The target was the TipAS antibiotic-recognition domain-containing protein from bacteria, with the sequence: MLSLEGRDMMTAEATNDAEARVKAASTHLYEAMTHHFGPLDLGAHQPIVRAISEYAQRNREHDDAGIQQASAHVYEALSRHFGPLDLAANDPLVKALAEYGDACRAAGLKA

The starting design was an 84-residue minibinder: MSEKEKKQLKLLKLMDEFLSLRRELIKNNPEKFSKKEIDMTRQIAVYMFIIGFMIVKKTNNPELKAMGKRVMSKALKLEDLLEQ

The two are predicted to dock like this:
């Protein structure tokens, strides 16, 4: 006869497995993104982070002209650093993202 | 739609899903995420904003523009949550 204790233990193990799987997937995603972008300092004082912060502020204010100006600043910062960026063929990134979604669905989460 | 565009759309949809799920997980369980995991998530959100932004700027495909803007918006919402 299954006890409440046995049912709780099986539920706890399934929850722990799902959490571990989500954690692993998020770590793999981070590694794939840092590998893809190379040595990129994303500290708050970096020009691209400051430009994105400006964009976010204008977006919260619904300031369309400010959004356009901030977009130009973001584009200039990215173009200076990356040049042509081709994102279409990054299989490790796609794989890590798919793993994350799969792990969350196994845990009963939906977007 | 070209093969390049199909891959870009798949990428954007997966990032859109991650941003929604990650936000909900952290919003509902803030005590379960270490400072290291929060910092990692913040950086992921910045990367996803960058990817969405560059696709939006370079593409002529309206479906990619719409999804890229959606990813950008969700990335910013996730960053806002993490700064609380």

The site was largely helical and hydrophobic. Binder helix 1 lay along target Leu93, Val94, Leu97 and Tyr100. Helix 2 met target Tyr30, Met33, Phe37, Tyr75 and Leu78, and helix 3 rested against target Tyr55 and Ala56. Salt bridges reached target Glu19, Lys23, Arg60 and Arg105.

All structures and binding effects described here were computed, and none was measured. Each trial altered the incumbent, the best design so far, which was replaced only when a variant ranked better.

## Trial 1: F49W

F49W enlarged a helix 2 side chain that rested on target Ile52 and Tyr55. The variant ranked worse. Tryptophan also reached target Val74, but binder Leu76 left target Tyr55, and binder Asp80 lost its salt bridge to target Arg60. The larger ring may have disturbed helix 3, at some cost in this design.

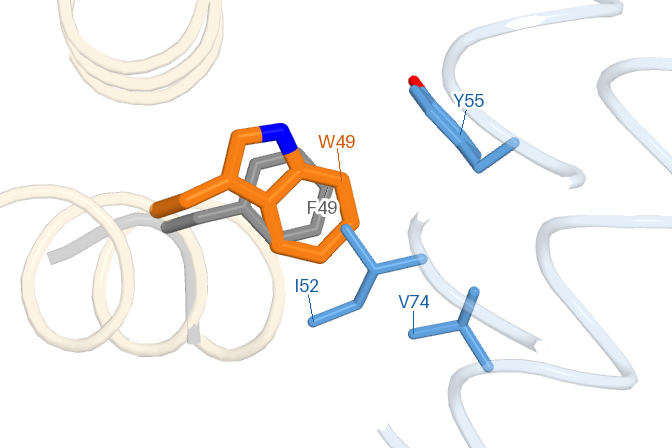
F49W, with the old side chain in gray, the new one in orange, and target Ile52, Tyr55 and Val74 in blue. Here and below, any dashes link polar atoms that lie close in one sampled model; the description keeps to bonds found in a majority of the models.

## Trial 2: Q8L

Q8L replaced a helix 1 glutamine that had no lasting contact with the target. Predicted affinity increased, and the variant became the incumbent. Leucine settled against target Leu87 and Ala88, while binder Lys7 gained a backbone hydrogen bond to target Asn90 and a salt bridge to Asp91. A nonpolar side chain probably helped seat this end of the helix against the target loop.

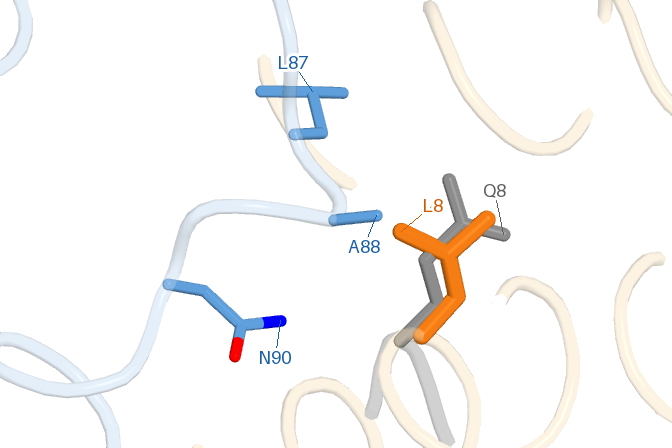
Q8L beside target Leu87, Ala88 and Asn90.

## Trial 3: R22L

In helix 1, R22L removed an arginine that lay against target Tyr100 and hydrogen-bonded to it. The modelled interaction became far weaker. Leucine made only a backbone hydrogen bond to that tyrosine, and binder Ile44 lost touch with target Met33. These losses may have mattered with this particular set of neighbours, although they did not clearly explain so large a drop.

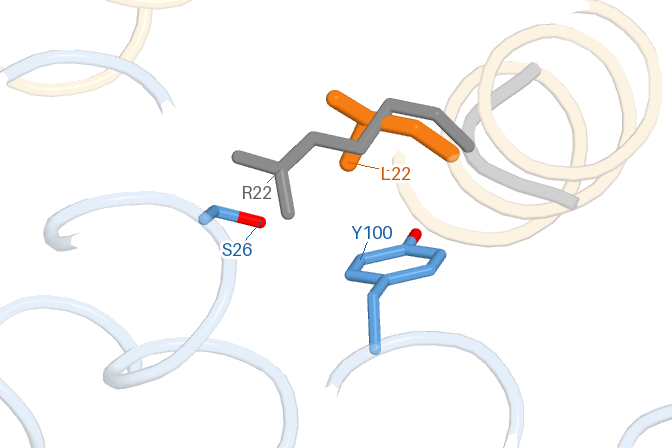
R22L with target Ser26 and Tyr100.

## Trial 4: F49W with Leu8 present

F49W was repeated on the incumbent, where the phenylalanine still touched target Ile52 and Tyr55. The ranking hardly moved, and the change was not kept. Tryptophan again reached target Val74, and helix 3 again lost contacts. New ones, including binder Phe53 against target Tyr55, may have offset the loss this time.

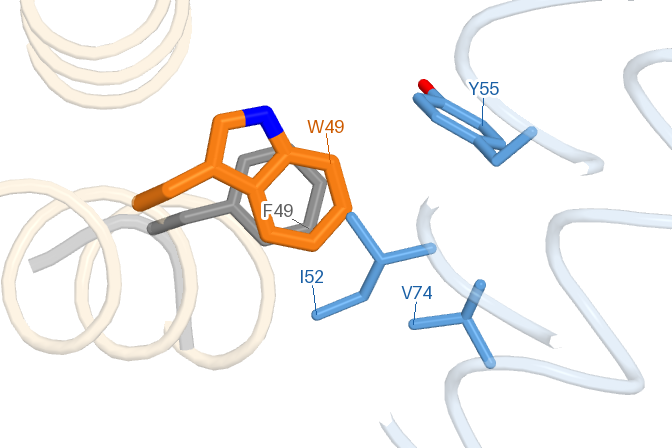
F49W among target Ile52, Tyr55 and Val74.

## Trial 5: F18Y, L21F and E79M

F18Y altered a helix 1 ring lying on target Leu29, Leu97 and Tyr100. L21F enlarged its neighbour, which touched target Cys104, Leu109, Lys110 and Ala111, and E79M replaced a helix 3 glutamate that only grazed target Ile52. The combination ranked better, and all three changes were carried forward.

Binder Tyr18 added a hydrogen bond to target Ser26, Phe21 extended to target Gly101, and Met79 packed against target Ile52. The new hydroxyl or the fuller nonpolar packing could have helped, but no single change could be credited.

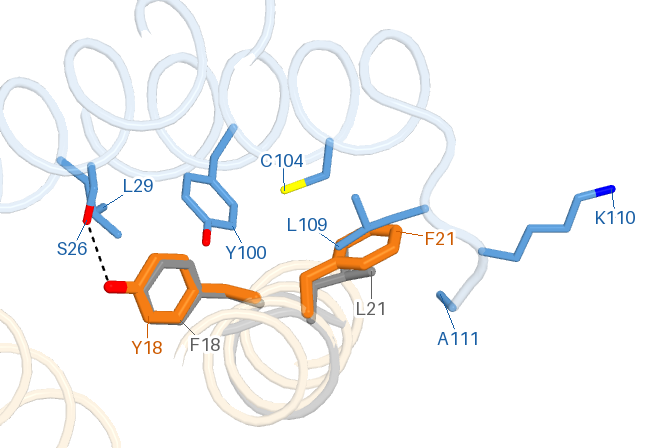
L21F and F18Y with target Ser26, Leu29, Tyr100, Cys104 and Leu109 to Ala111.

## Trial 6: M15A

M15A shortened a helix 1 side chain that leaned on target Leu97. The modelled interaction grew stronger, giving a new incumbent. Alanine scarcely reached that leucine, but binder Met48 now did, and binder Leu14 met target Ala98. Target Ser26 exchanged its hydrogen bond with binder Tyr18 for one with Arg22. Removing a long, flexible side chain may have let its neighbours settle closer.

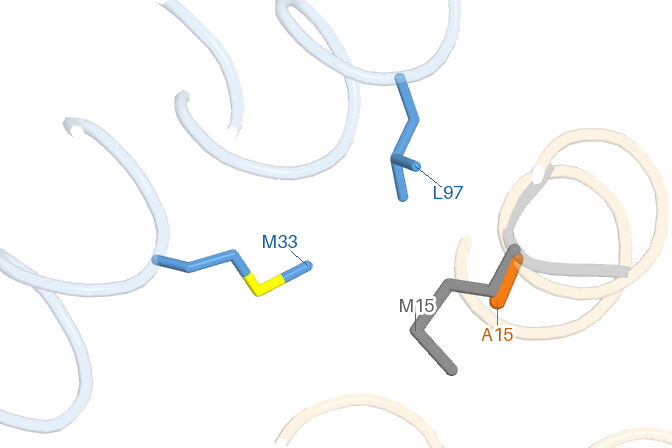
M15A near target Met33 and Leu97.

## Trial 7: L25Y

L25Y placed an aromatic ring where a helix 1 leucine touched target Leu109. Predicted affinity was essentially unchanged. Tyrosine kept that contact and added target Val22, but the extra packing was perhaps too peripheral to matter.

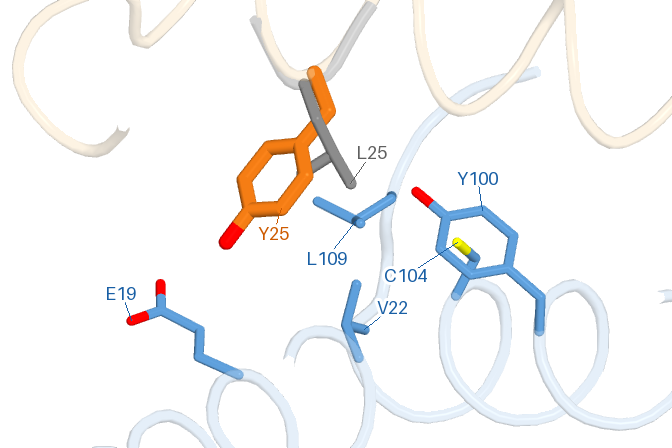
L25Y with target Glu19, Val22, Tyr100, Cys104 and Leu109.

## Trial 8: K7R

K7R preserved the charge of a helix 1 lysine that touched target Ala88 and made a backbone hydrogen bond to Asn90. The variant ranked level with the incumbent. Arginine retained both contacts, adding a hydrogen bond to the target Ala88 backbone and a salt bridge to Asp91. Competition from water may have left these polar links worth little.

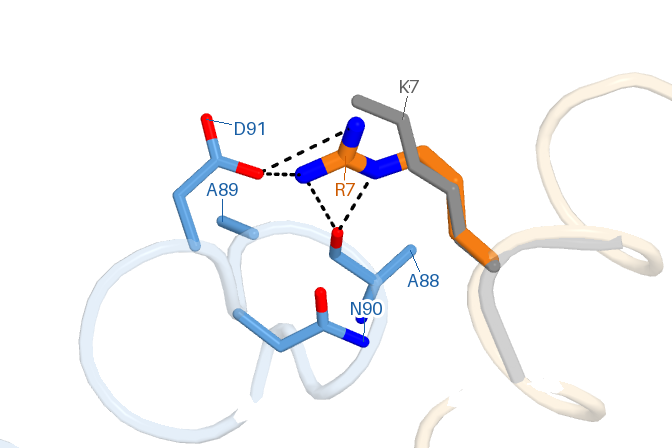
K7R beside target Ala88, Ala89, Asn90 and Asp91.

## Trial 9: R22E

R22E reversed the charge of binder Arg22, by now hydrogen-bonded to target Ser26 and Tyr100. The modelled interaction stayed about as strong. Glutamate bonded to the tyrosine but not the serine, and binder Phe21 gained contact with the same tyrosine. A positive charge was apparently dispensable here in this incumbent.

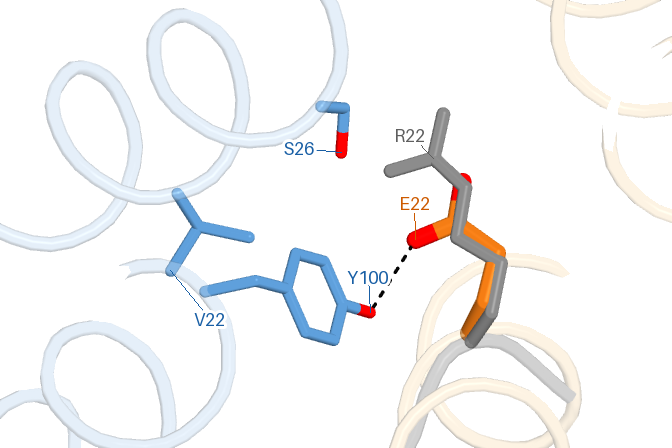
R22E with target Val22, Ser26 and Tyr100.

## Trial 10: I51W

I51W added bulk where a helix 2 isoleucine met target Met33 and Phe37. Predicted affinity decreased sharply. Tryptophan kept both partners, reached target Leu93 and hydrogen-bonded to the Leu87 backbone. However, binder Leu8 lost target Leu87, and binder Lys7 and Leu11 lost target Asn90. The ring probably crowded helix 1 away from this region, so its own added contacts came at its neighbours' expense.

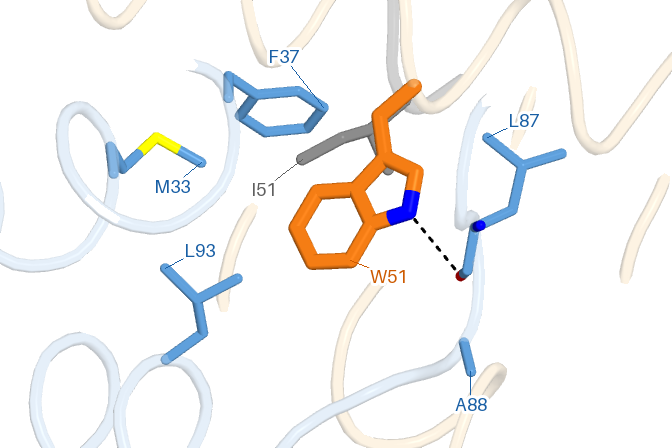
I51W among target Met33, Phe37, Leu87, Ala88 and Leu93.

## Trial 11: N28K, Y47R and M54F

N28K changed a helix 1 residue with no regular target partner. In helix 2, Y47R replaced a tyrosine that touched target Met33, Phe37 and Leu40 and bonded to the Gly38 backbone, while M54F replaced a methionine on target Tyr75 and Leu78. Together they left the ranking much as it was, and none was kept.

Binder Lys28 stayed unengaged, Arg47 reproduced the tyrosine's contacts, and Phe54 added target Leu85. Binder Gln43 traded a hydrogen bond to target Tyr30 for one to the Leu40 backbone. The changes may have been individually neutral or may have cancelled out.

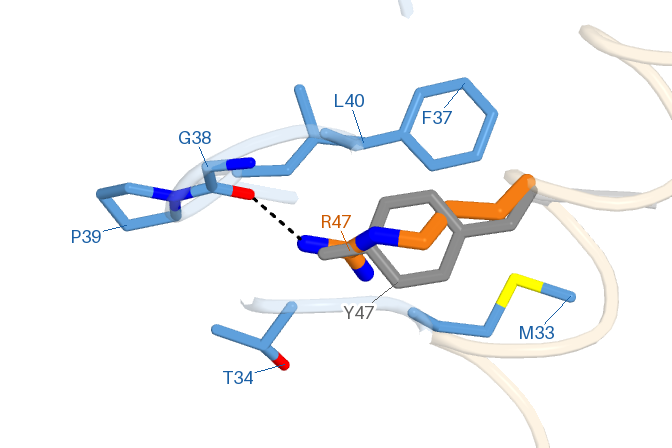
Y47R with target Met33, Thr34 and Phe37 to Leu40.

## Trial 12: F53D

F53D put a short acidic residue in place of a helix 2 ring surrounded by target Ser71, Val74, Tyr75 and Leu78. This design ranked far worse. Aspartate reached only the leucine, and binder Met54 lost target Tyr75 and Leu78. The likely costs were lost packing and a charge stranded against a mostly nonpolar surface.

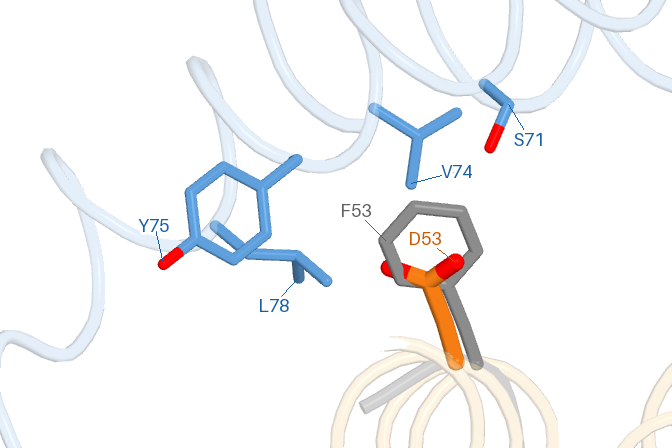
F53D facing target Ser71, Val74, Tyr75 and Leu78.

## Trial 13: R22K

R22K substituted another basic residue for the arginine bonded to target Ser26 and Tyr100. No appreciable shift in predicted affinity followed. Lysine kept the hydrogen bond to the serine and lay against the tyrosine, which seemed an even exchange.

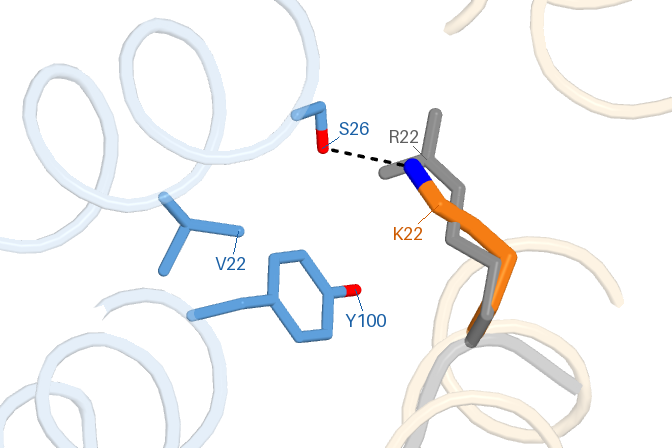
R22K near target Val22, Ser26 and Tyr100.

## Trial 14: K58R

K58R changed a helix 2 lysine that only brushed target Tyr75. The strength of the modelled interaction held steady. Arginine touched target Leu85 and hydrogen-bonded to its backbone, a gain possibly balanced by the cost of ordering a long side chain.

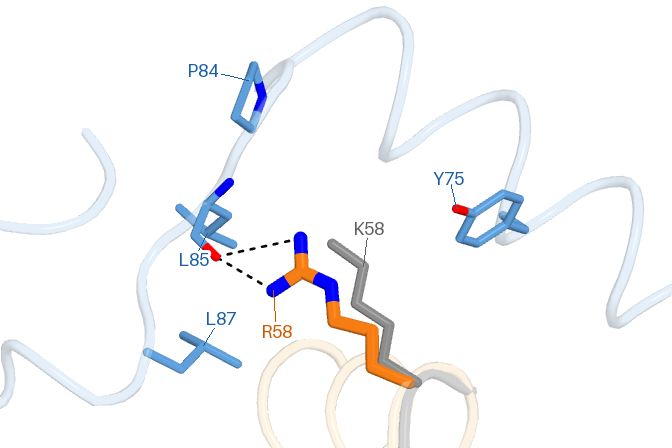
K58R with target Tyr75, Pro84, Leu85 and Leu87.

## Trial 15: E24M

E24M removed a helix 1 charge in marginal contact with target Leu109 and Lys110. Variant and incumbent ranked about equally. Methionine engaged those residues no more closely, suggesting that the position lay too far out for its chemistry to count.

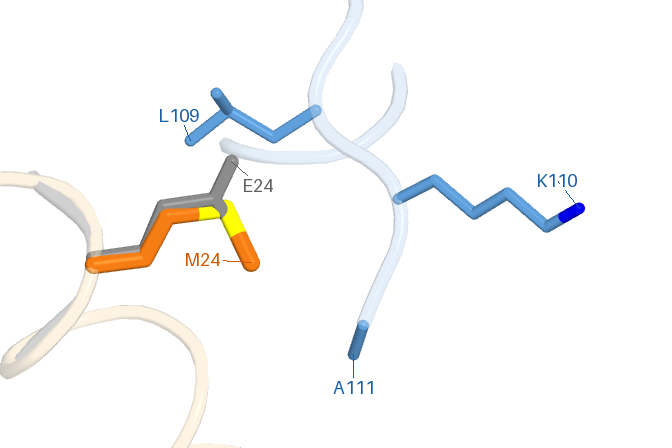
E24M beside target Leu109, Lys110 and Ala111.

## Trial 16: R22L with new neighbours

R22L was repeated with binder Ala15, Tyr18, Phe21 and Met79 now in place, removing the arginine bonded to target Ser26 and Tyr100. Predicted affinity remained about the same, in contrast to trial 3. Leucine made only glancing contact with the tyrosine, while binder Ser20 met target Ala111 and binder Tyr47 met target Thr34. The intervening changes may have made the interface less reliant on the arginine, although none was isolated as the cause.

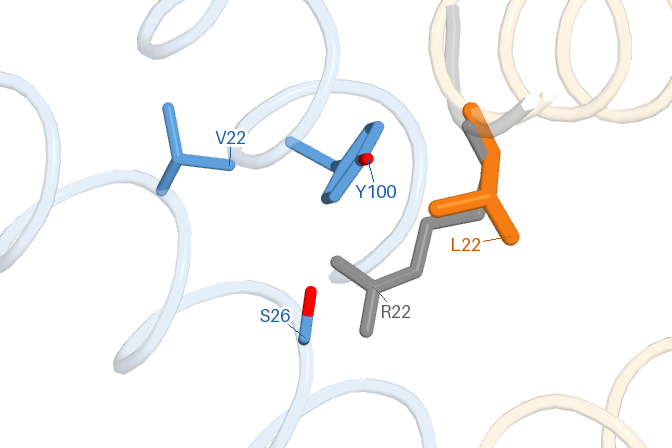
R22L beside target Val22, Ser26 and Tyr100.

## Trial 17: L11S

L11S introduced a small polar residue where a helix 1 leucine nestled against target Asn90, Leu93 and Val94. The modelled interaction weakened greatly. Serine lost these partners and touched target Leu87 instead. Binder Lys4, Lys7 and Lys10 also lost their respective contacts with target Ala88, Asn90 and Val94, suggesting that the leucine had anchored this whole stretch.

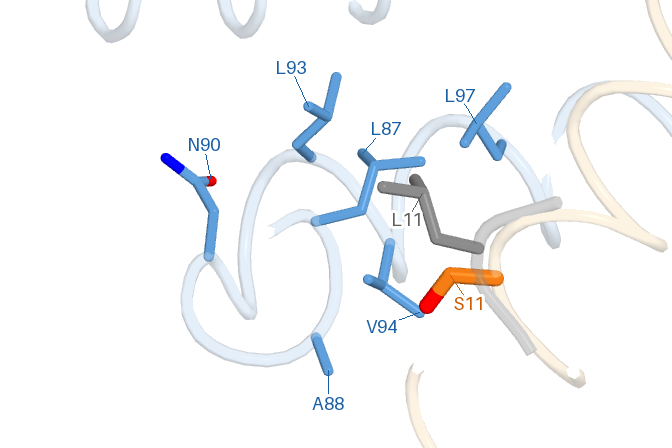
L11S with target Leu87, Ala88, Asn90, Leu93, Val94 and Leu97.

## The resulting design and the target's preferences

The best design was the incumbent from trial 6, carrying Q8L, M15A, F18Y, L21F and E79M. It ranked far better than the start, and its interface was predicted with confidence. Its sequence was: MSEKEKKLLKLLKLADEYLSFRRELIKNNPEKFSKKEIDMTRQIAVYMFIIGFMIVKKTNNPELKAMGKRVMSKALKLMDLLEQ

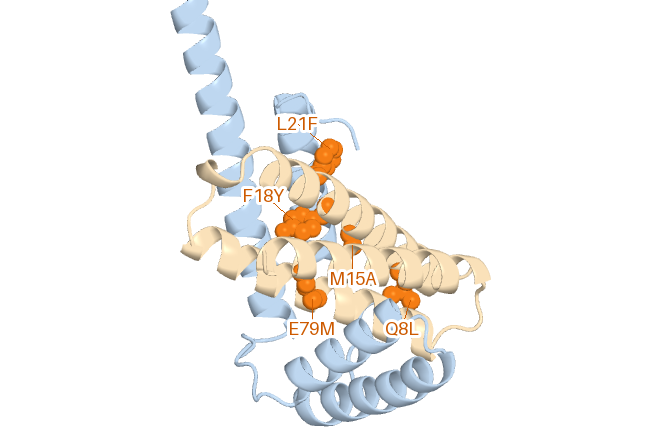
The final complex, with the target in pale blue, the binder in pale orange and the side chains that differ from the start as orange spheres.

The predictions favored a well-fitted hydrophobic face on binder helices 1 and 2. The clearest preferences were for leucine at position 11 against target Leu93 and Val94, a large nonpolar residue such as phenylalanine at 53 against target Val74, Tyr75 and Leu78, and leucine at 8 against target Leu87 and Ala88. Size mattered too, with alanine preferred to methionine at 15 and isoleucine to tryptophan at 51. Binder Tyr18, Phe21 and Met79 were favored as a set.

The modelled interface gained nothing evident from extra polar links at binder positions 7 and 58, or from the substitutions at 24 and 25. Position 22 accepted basic, acidic and nonpolar residues in the later design, but leucine was costly in an earlier one, so that tolerance depended on context. The predictions argued most strongly against small polar or charged residues at the anchors 11 and 53, and against bulk that displaced neighbouring contacts: tryptophan ranked far worse at 51 and was at best neutral at 49.